# Mutations in an antibody Fv designed against a DUF3575 domain-containing protein

The target was a DUF3575 domain-containing protein from Weeksellaceae, and the site comprised several strands and their adjoining loops.

Target sequence: MKKPTLMICLLLYCTAFSQQNNQLEKSIFNIQAGFVGAWINNELRLANKLALRTEVGIEPAWSVGNGSIWHPNIRIEPRFYYNLNKRAEKGLKTSNNSGNFFGIAFNYRPETVLFSNNENLKGIESFSIVPKWAIRRSFSKNFNYEAGAGLGFRHETDYGNYAESDLHLRIGYTF

Starting Fv: VH: QVQLVQSGAEVKKPGASVKVSCETSGYDSDALQSSWVRQAPGHGLEWMGWINFEFGNTNYAQKLQGRVTMTTDTSTSTAYMELRSLRSDDTAVYYCARRVSHIYLTDYWGQGTLVTVSS VL: DIQMTQSPSSVSASVGDRVTITCRASQGISYYLAWFQHKPGKAPKLLIYATDDLESGVPSRFSGSGSGTDFTLTISSLQPEDFATYYCQQYRSSPRTFGQGTRLEIK

Co-folded model of the target and the binder:
């Protein structure tokens, strides 16, 4: 029995099958801006329907009656695109990862404040895990938008745990 | 501004328990965390611990661990502090402080509650 | 726990005097330091937060300075209502901790 030959054939078959499906882009880079911040990011294909979004951005936060700040966010977000086959069947665009996804955003926010309109406002170091549902669409060769929502948990260093909601609304440029 | 109203003064015997309340006065603001501070006669301020409203997680001063319980009622934005097995050195004015913002770190304070522990 | 040490423990001064109170943290707290004024029978009153930012309604004769581990509260010209006990508090790390206090008395 030639088990190494079978393993090689299985690997070649999996590679060919993945290329034939060609549903997620191998790697895409975006600059995005939205209602809640601006980001530079990469989305890397990990598997047939699974991508890993890695991004660095700036986000606003505000205190009613006291003003607002802008502070950094580093995010890692696995994304499961579940409807690419269905979109292809309907003749809808699937390139540039145009589909619907479930994701889990892992966020790190340092205490750094990049801009503040009230010197009395400070950032708190935090980590969060935010499951979300969203859509990603392309509306021209290099432009995209993303829309979705999530709800999760935020740990503030030395201040404990809180709920975190995510209103995901972005327009972007893909390189 | 946020205004906090605490429950009234109490006189207790050693070994008893006391429960002090802290409620937002007529103002429906966010309540993220309440902390408790006390001052014994002739002493400085002593931090006792905090409780977060959203999930009820707590952090107590190690000196008081096992004797203190903090709870909240989110529907009324009220925080409670219970101190058990009272001793004479627990005689103090007990203050609550309230954090209302993730990015505004200044606390708002209640008026204080005198607890006297005497035989 | 981060320990806060104030100096002096008490000061006698006259109206119009300049008073300086210092506070030292046992480890770095960046700028997360507040100053409180406390009078008997009243809640502590926040004067300064973030080392040098005056709370709304606090007179400009109060000022703060410092960074890291060493901090200073200065009252440039004492008024009769300033006689009280003053506390520093770090809020960089839980538990938040106070200095032992500095009692400012009329001479």
């Amino acid at each position: 029995m030639k088990k190494p030959t079978l393993m090689i054939c299985l690997l070649l078959y999996c590679t060919a099958f993945s290329q034939q499906n060609n549903q997620l882009e191998k790697s895409i880079f975006n600059i995005q801006a939205g209602f809640v911040g601006a980001w530079i990011n990469n989305e890397l294909r990990l598997a047939n329907k699974l991508a890993l979004r890695t991004e660095v951005g700036i986000e606003p936060a505000w205190s009613v009656g006291n003003g607002s700040i802008w502070h950094p966010n580093i995010r890692i977000e696995p994304r499961f695109y579940y409807n690419l086959n269905k979109r292809a069947e309907k003749g809808l665009k699937t390139s540039n990862n145009s589909g619907n996804f479930f994701g889990i955003a892992f966020n790190y926010r340092p205490e750094t404040v990049l801009f503040s309109n009230n010197e009395n406002l400070k950032g708190i170091e935090s980590f969060s895990i935010v499951p979300k549902w969203a859509i990603r669409r392309s509306f021209s060769k290099n432009f995209n938008y993303e829309a979705g929502a999530g709800l999760g948990f935020r740990h503030e260093t030395d201040y404990g745990n809180y709920a975190e909601s995510d209103l995901h609304l972005r327009i972007g440029y893909t390189f | 501004q946020v205004q906090l109203v605490q429950s009234g003064a109490e006189v207790k015997k050693p070994g008893a328990s006391v429960k002090v309340s802290c409620e937002t006065s007529g103002y429906d603001s966010d309540a993220l965390q309440s902390s408790w501070v006390r001052q014994a006669p002739g002493h400085g301020l002593e931090w006792m611990g905090w409780i977060n409203f959203e999930f009820g997680n707590t952090n107590y001063a190690q000196k008081l661990q096992g004797r203190v319980t903090m709870t909240t009622d989110t529907s009324t934005s009220t925080a409670y502090m219970e101190l058990r097995s009272l001793r004479s050195d627990d005689t103090a004015v007990y203050y609550c402080a309230r954090r209302v913002s993730h990015i505004y770190l200044t606390d708002y304070w209640g008026q204080g509650t005198l607890v006297t522990v005497s035989s | 726990d981060i320990q806060m040490t104030q100096s002096p423990s008490s000061v006698s001064a006259s109206v119009g005097d300049r008073v300086t109170i210092t506070c030292r943290a046992s480890q770095g707290i960046s700028y997360y330091l507040a100053w409180f004024q406390h009078k008997p029978g009243k809640a502590p009153k926040l004067l300064i937060y973030a080392t040098d930012d005056l709370e709304s309604g606090v007179p400009s004769r109060f000022s703060g300075s410092g960074s890291g581990t060493d901090f200073t509260l200065t009252i440039s010209s004492l008024q009769p209502e300033d006689f009280a006990t003053y506390y520093c508090q770090q809020y960089r790390s839980s538990p938040r901790t106070f200095g032992q206090g500095t009692r400012l008395e009329i001479k």

Binder residues are prefixed HC (heavy chain) or LC (light chain), and unprefixed residues belong to the target. Numbering is sequential along each chain and follows no antibody scheme. All structures were predicted, and the binding outcomes were computed from them rather than measured.

## HC L32V

HC L32V was likely a wash for predicted binding. The CDR-H1 leucine had only grazed Y162, whereas valine packed against it, and HC N57 gained a hydrogen bond to the N161 backbone. These contacts brought no evident benefit, and the starting design remained the running best.

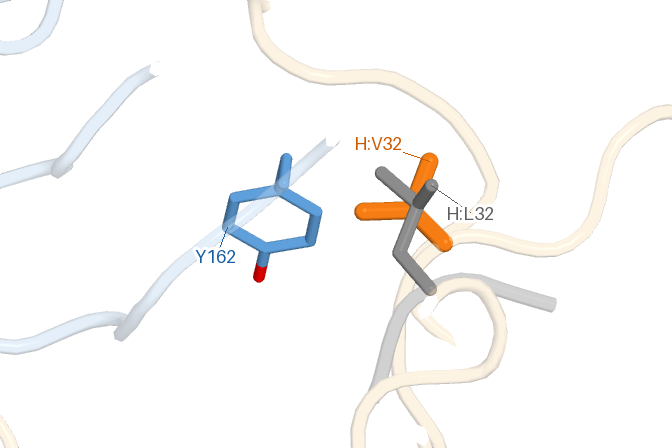
HC L32V beside Y162, with the old side chain gray, the new one orange and the target residue blue. These views use one predicted model apiece and draw its polar contacts as dashes; a bond that most other predictions lack is treated as absent in the text.

## LC Y91F

The predicted effect of LC Y91F on binding was favorable, and the mutant became the running best. This CDR-L3 residue bonded to Y159 through its own backbone, so the bond survived removal of the hydroxyl. HC E54 gained packing against A163, but the local contacts did not explain the improvement.

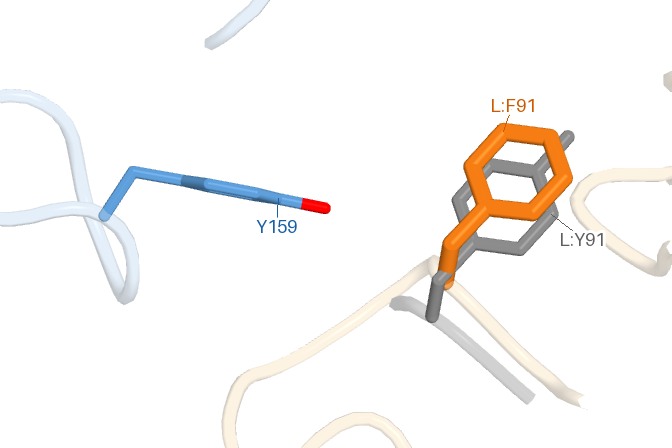
LC Y91F beside target residue Y159.

## HC I103L

HC I103L appeared detrimental to modelled binding and was not retained. The CDR-H3 isoleucine had nestled among A61, W62, S63, I69 and L121, with a main-chain hydrogen bond to K122. Leucine kept only I69 and L121, the K122 bond passed to HC Y104, and HC S101 lost its bond to S63. The altered branching may have shifted the loop in this background.

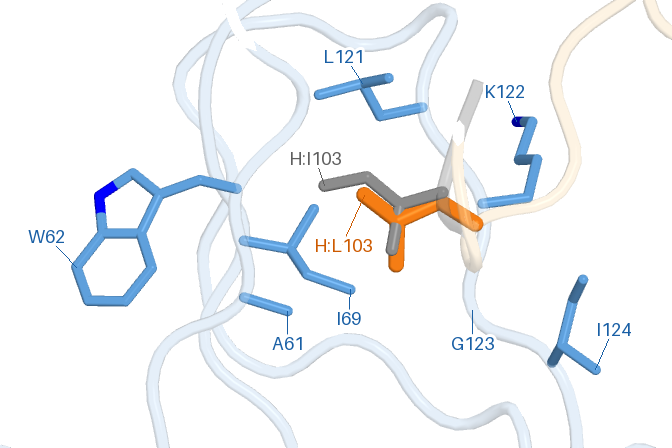
HC I103L among A61, W62, I69, L121 and K122.

## HC W50E/S101N/Y104S

Predicted affinity following HC W50E/S101N/Y104S decreased sharply, leaving the running best unchanged. In CDR-H2, glutamate lost the tryptophan's packing against Y159 and G160, while HC Q33 and HC N52 lost their bonds to the Y159 backbone. In CDR-H3, asparagine still bonded to S63, but serine could not replace the tyrosine's packing against N66, N120 and L121. Loss of aromatic surface was a plausible cause, although no mutation was isolated.

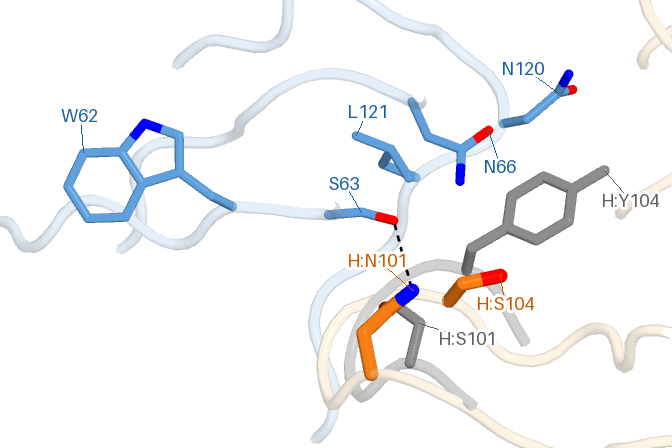
HC S101N/Y104S near S63, N66, N120 and L121.

## LC Y32Q/R92H/R96Y

The LC Y32Q/R92H/R96Y mutant was expected to bind far more weakly than the running best and was dropped. Previously, LC Y32 in CDR-L1 had rested against K122. In CDR-L3, LC R92 had formed a salt bridge with E111, and LC R96 had bonded to and packed against Y159. The mutant could not be placed reliably, so its contacts were unknown. Removing positive charge near acidic target residues may have contributed.

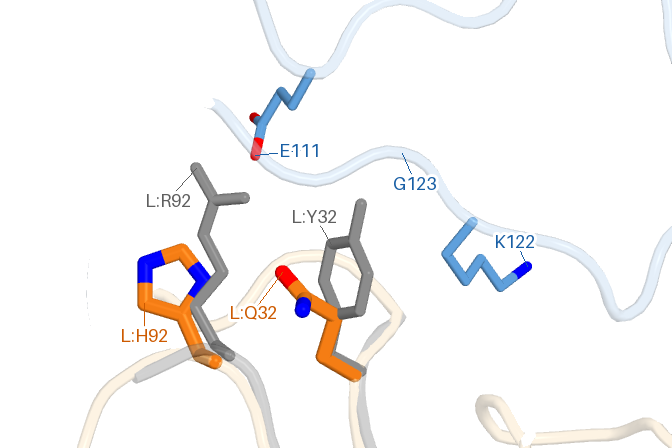
LC Y32Q/R92H laid onto the earlier design's pose, near E111, K122 and G123.

## HC F55L/N57E with LC F91R

With HC F55L/N57E and LC F91R in place, computed binding was stronger than for the running best, and all were carried forward. In CDR-H2, leucine kept the phenylalanine's packing against F153, N161 and Y162 but gave up A163. Glutamate added hydrogen bonds to the backbone and side chain of N161, where asparagine had only packed. LC R91 lost the backbone bond to Y159, although LC S93 and LC R96 gained bonds to D158. The new polar contacts may have outweighed the losses, but credit could not be assigned to any one mutation.

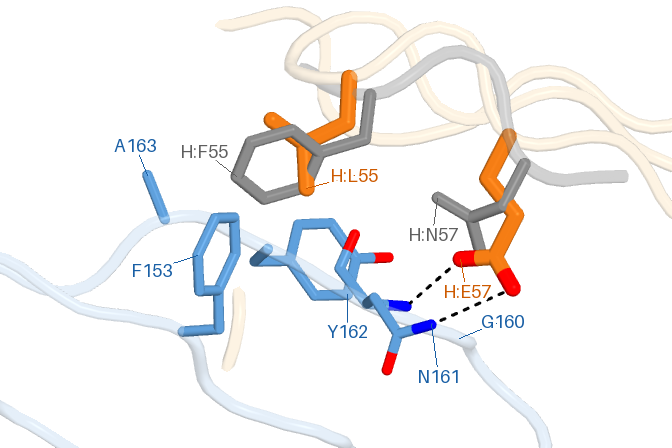
HC F55L/N57E near F153, N161, Y162 and A163.

## LC R92Y/S93V/R96K

LC R92Y/S93V/R96K was likely a setback for predicted binding and was not kept. Within CDR-L3, position 92 made only glancing contact before and after. Valine lost the serine's backbone bond to D158, while lysine preserved the arginine's bond to the D158 backbone but not its packing against Y159. Together these changes probably loosened the hold on that segment.

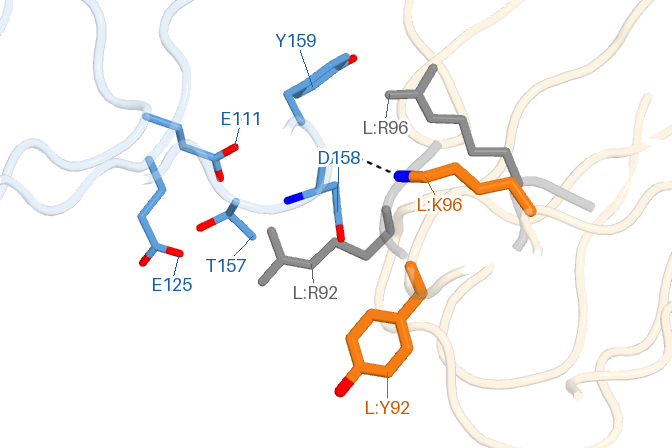
LC R92Y/R96K near E125, T157, D158 and Y159.

## HC L32F/N52I/I103V

The computed effect of HC L32F/N52I/I103V on binding was strongly unfavorable, and the running best stood. Phenylalanine gained packing against Y162, but the smaller valine no longer reached A61 or L121. Isoleucine at HC 52 lay against G160 and Y162 without the asparagine's hydrogen bonds to Y162 and the Y159 and N161 backbones. Losing this network to a nonpolar side chain plausibly contributed.

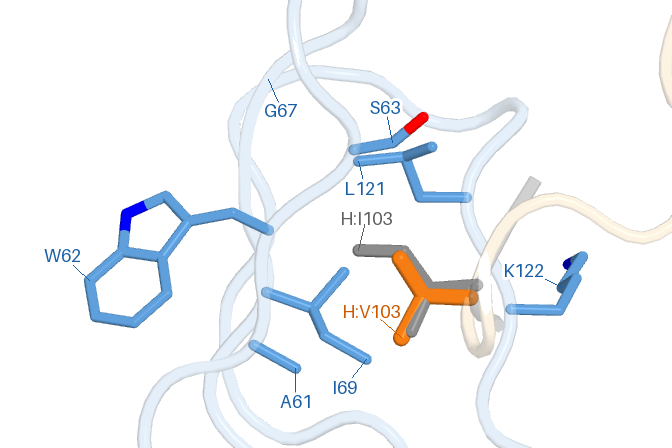
HC I103V among A61, W62, S63, I69 and L121.

## HC S101D with LC Y49M

HC S101D with LC Y49M appeared beneficial to predicted binding, and this mutant became the running best. Aspartate kept the serine's hydrogen bond to S63 and added packing there. In the framework, methionine gave up the tyrosine's contacts with N120 and only brushed Y159. Elsewhere, D158 gained a salt bridge with LC R91 and a backbone bond from HC W50. The benefit may therefore have been partly indirect, and neither mutation was tested alone.

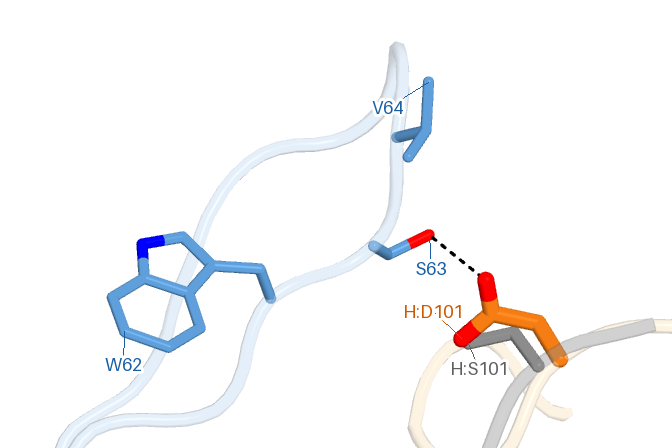
HC S101D beside W62, S63 and V64.

## HC A31P/I103L/L105G

Relative to the running best, modelled affinity decreased following HC A31P/I103L/L105G, which was discarded. CDR-H1 position 31 had no stable target contact as either residue. Leucine at HC 103 lost L121 and the main-chain bond to K122, while glycine removed the packing of HC L105 against K122 and I124. CDR-H3 seemed to have lost its grip on this target loop.

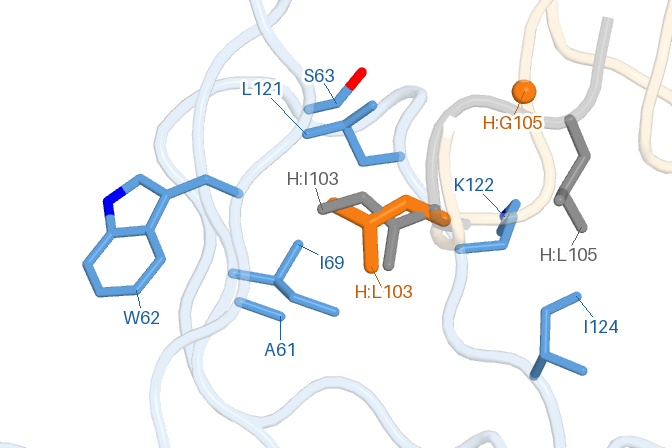
HC I103L/L105G near W62, I69, L121, K122 and I124.

## HC I103L with LC Y31S

The mutant combining HC I103L and LC Y31S was predicted to bind on par with the running best and was not adopted. Here leucine reproduced all the isoleucine's contacts, including the K122 bond, suggesting that its effect depended on the surrounding sequence. In CDR-L1, serine largely lost the tyrosine's contact with E111, at no apparent net cost.

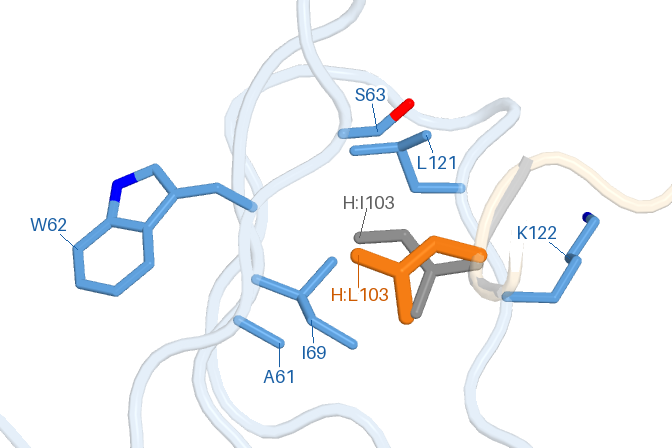
HC I103L among A61, W62, S63, I69, L121 and K122.

## HC I103L/L105G

With HC I103L/L105G in place, predicted binding was weaker than for the running best, which was retained. Leucine again lost L121 and the K122 bond, and glycine left K122 and I124 without its predecessor's packing. HC A31P had thus been unnecessary for the earlier decline. Glycine, being flexible and lacking a side chain, was a plausible cause but was never tested alone.

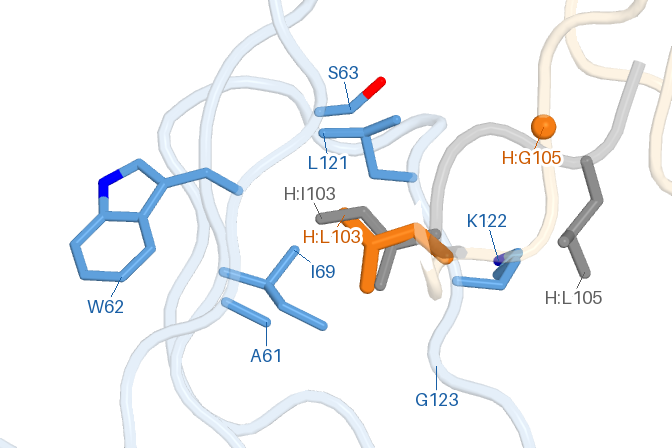
HC I103L/L105G near W62, I69, L121, K122 and G123.

## HC D101G with LC Y31V/R91Y

HC D101G with LC Y31V/R91Y was likely a major setback for computed binding and was rejected. Glycine lost the aspartate's bond and packing with S63, and valine lost the tyrosine's contact with E111. Tyrosine at LC 91 touched K122 and bonded to Y159 through its own backbone, but could not replace the salt bridge to D158. Polar losses in both chains may have compounded each other.

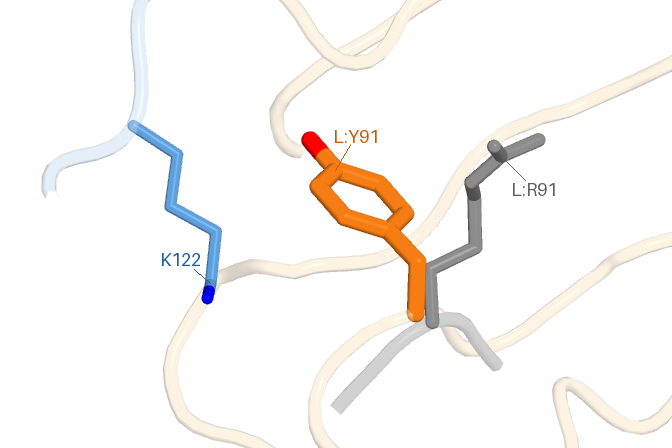
LC R91Y beside K122, with the old binder laid onto the new pose.

## HC L55F/R99T/Y104Q

The prediction for HC L55F/R99T/Y104Q was unfavorable for binding, and the mutant was set aside. Phenylalanine traded contact with F153 for A163. In CDR-H3, threonine still packed against Y159 but lacked the arginine's salt bridge to E156 and bond to Y162. Glutamine exchanged the tyrosine's packing for hydrogen bonds to S63 and N66, which apparently did not offset the lost charge and aromatic surface.

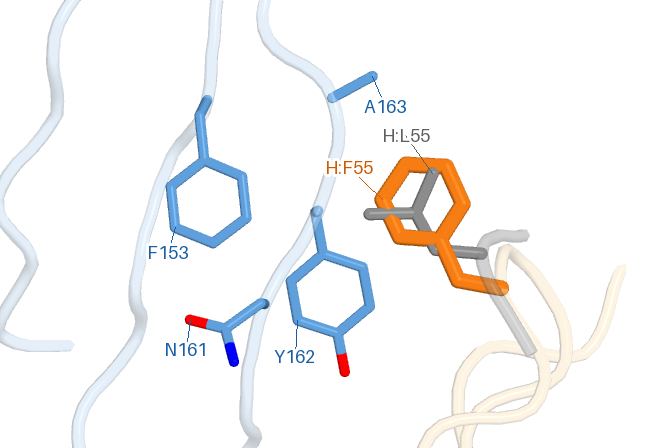
HC L55F near F153, N161, Y162 and A163.

## HC I103L with LC Y31S/T51A

HC I103L with LC Y31S/T51A appeared inconsequential for modelled binding and was not carried forward. Leucine preserved the isoleucine's contacts, serine lost E111, and HC Y104 lost N66. LC 51, in CDR-L2, made no lasting target contact as threonine or alanine, consistent with a peripheral role.

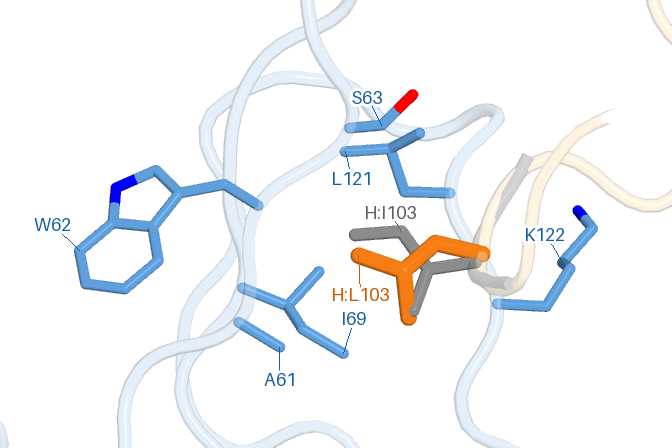
HC I103L beside A61, W62, S63, I69, L121 and K122.

## The final design and the target's preferences

The best design overall carried HC F55L/N57E/S101D and LC Y49M/Y91R. It was predicted to bind far better than the starting Fv, with a confidently modelled interface.

Final Fv: VH: QVQLVQSGAEVKKPGASVKVSCETSGYDSDALQSSWVRQAPGHGLEWMGWINFELGETNYAQKLQGRVTMTTDTSTSTAYMELRSLRSDDTAVYYCARRVDHIYLTDYWGQGTLVTVSS VL: DIQMTQSPSSVSASVGDRVTITCRASQGISYYLAWFQHKPGKAPKLLIMATDDLESGVPSRFSGSGSGTDFTLTISSLQPEDFATYYCQQRRSSPRTFGQGTRLEIK

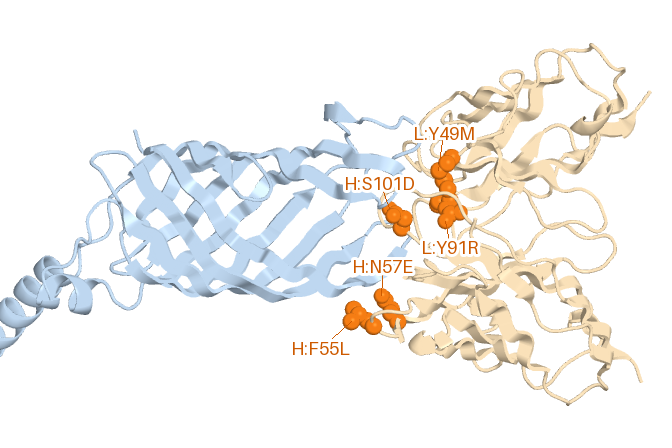
The final complex, with the target pale blue, the binder pale orange and side chains differing from the start as orange spheres.

The predictions favored a largely polar hold on the target from E156 to A163. This drew on an aromatic at HC 50, hydrogen-bonding side chains at HC 52 and HC 57, leucine at HC 55, and arginines facing acidic residues: HC R99 at E156, and LC R91 and LC R96 at D158. They also favored aspartate at HC 101 beside S63, and bulky side chains at HC 103 to 105 against the surface around W62, I69 and L121. Isoleucine was the most dependable choice at HC 103, with leucine tolerated only in some backgrounds.

Although the evidence came mostly from combined mutations, the predictions favored avoiding glycine at HC 101 and HC 105, polar replacements for the aromatics at HC 50 and HC 104, a nonpolar residue at HC 52, and removal of the interface arginines.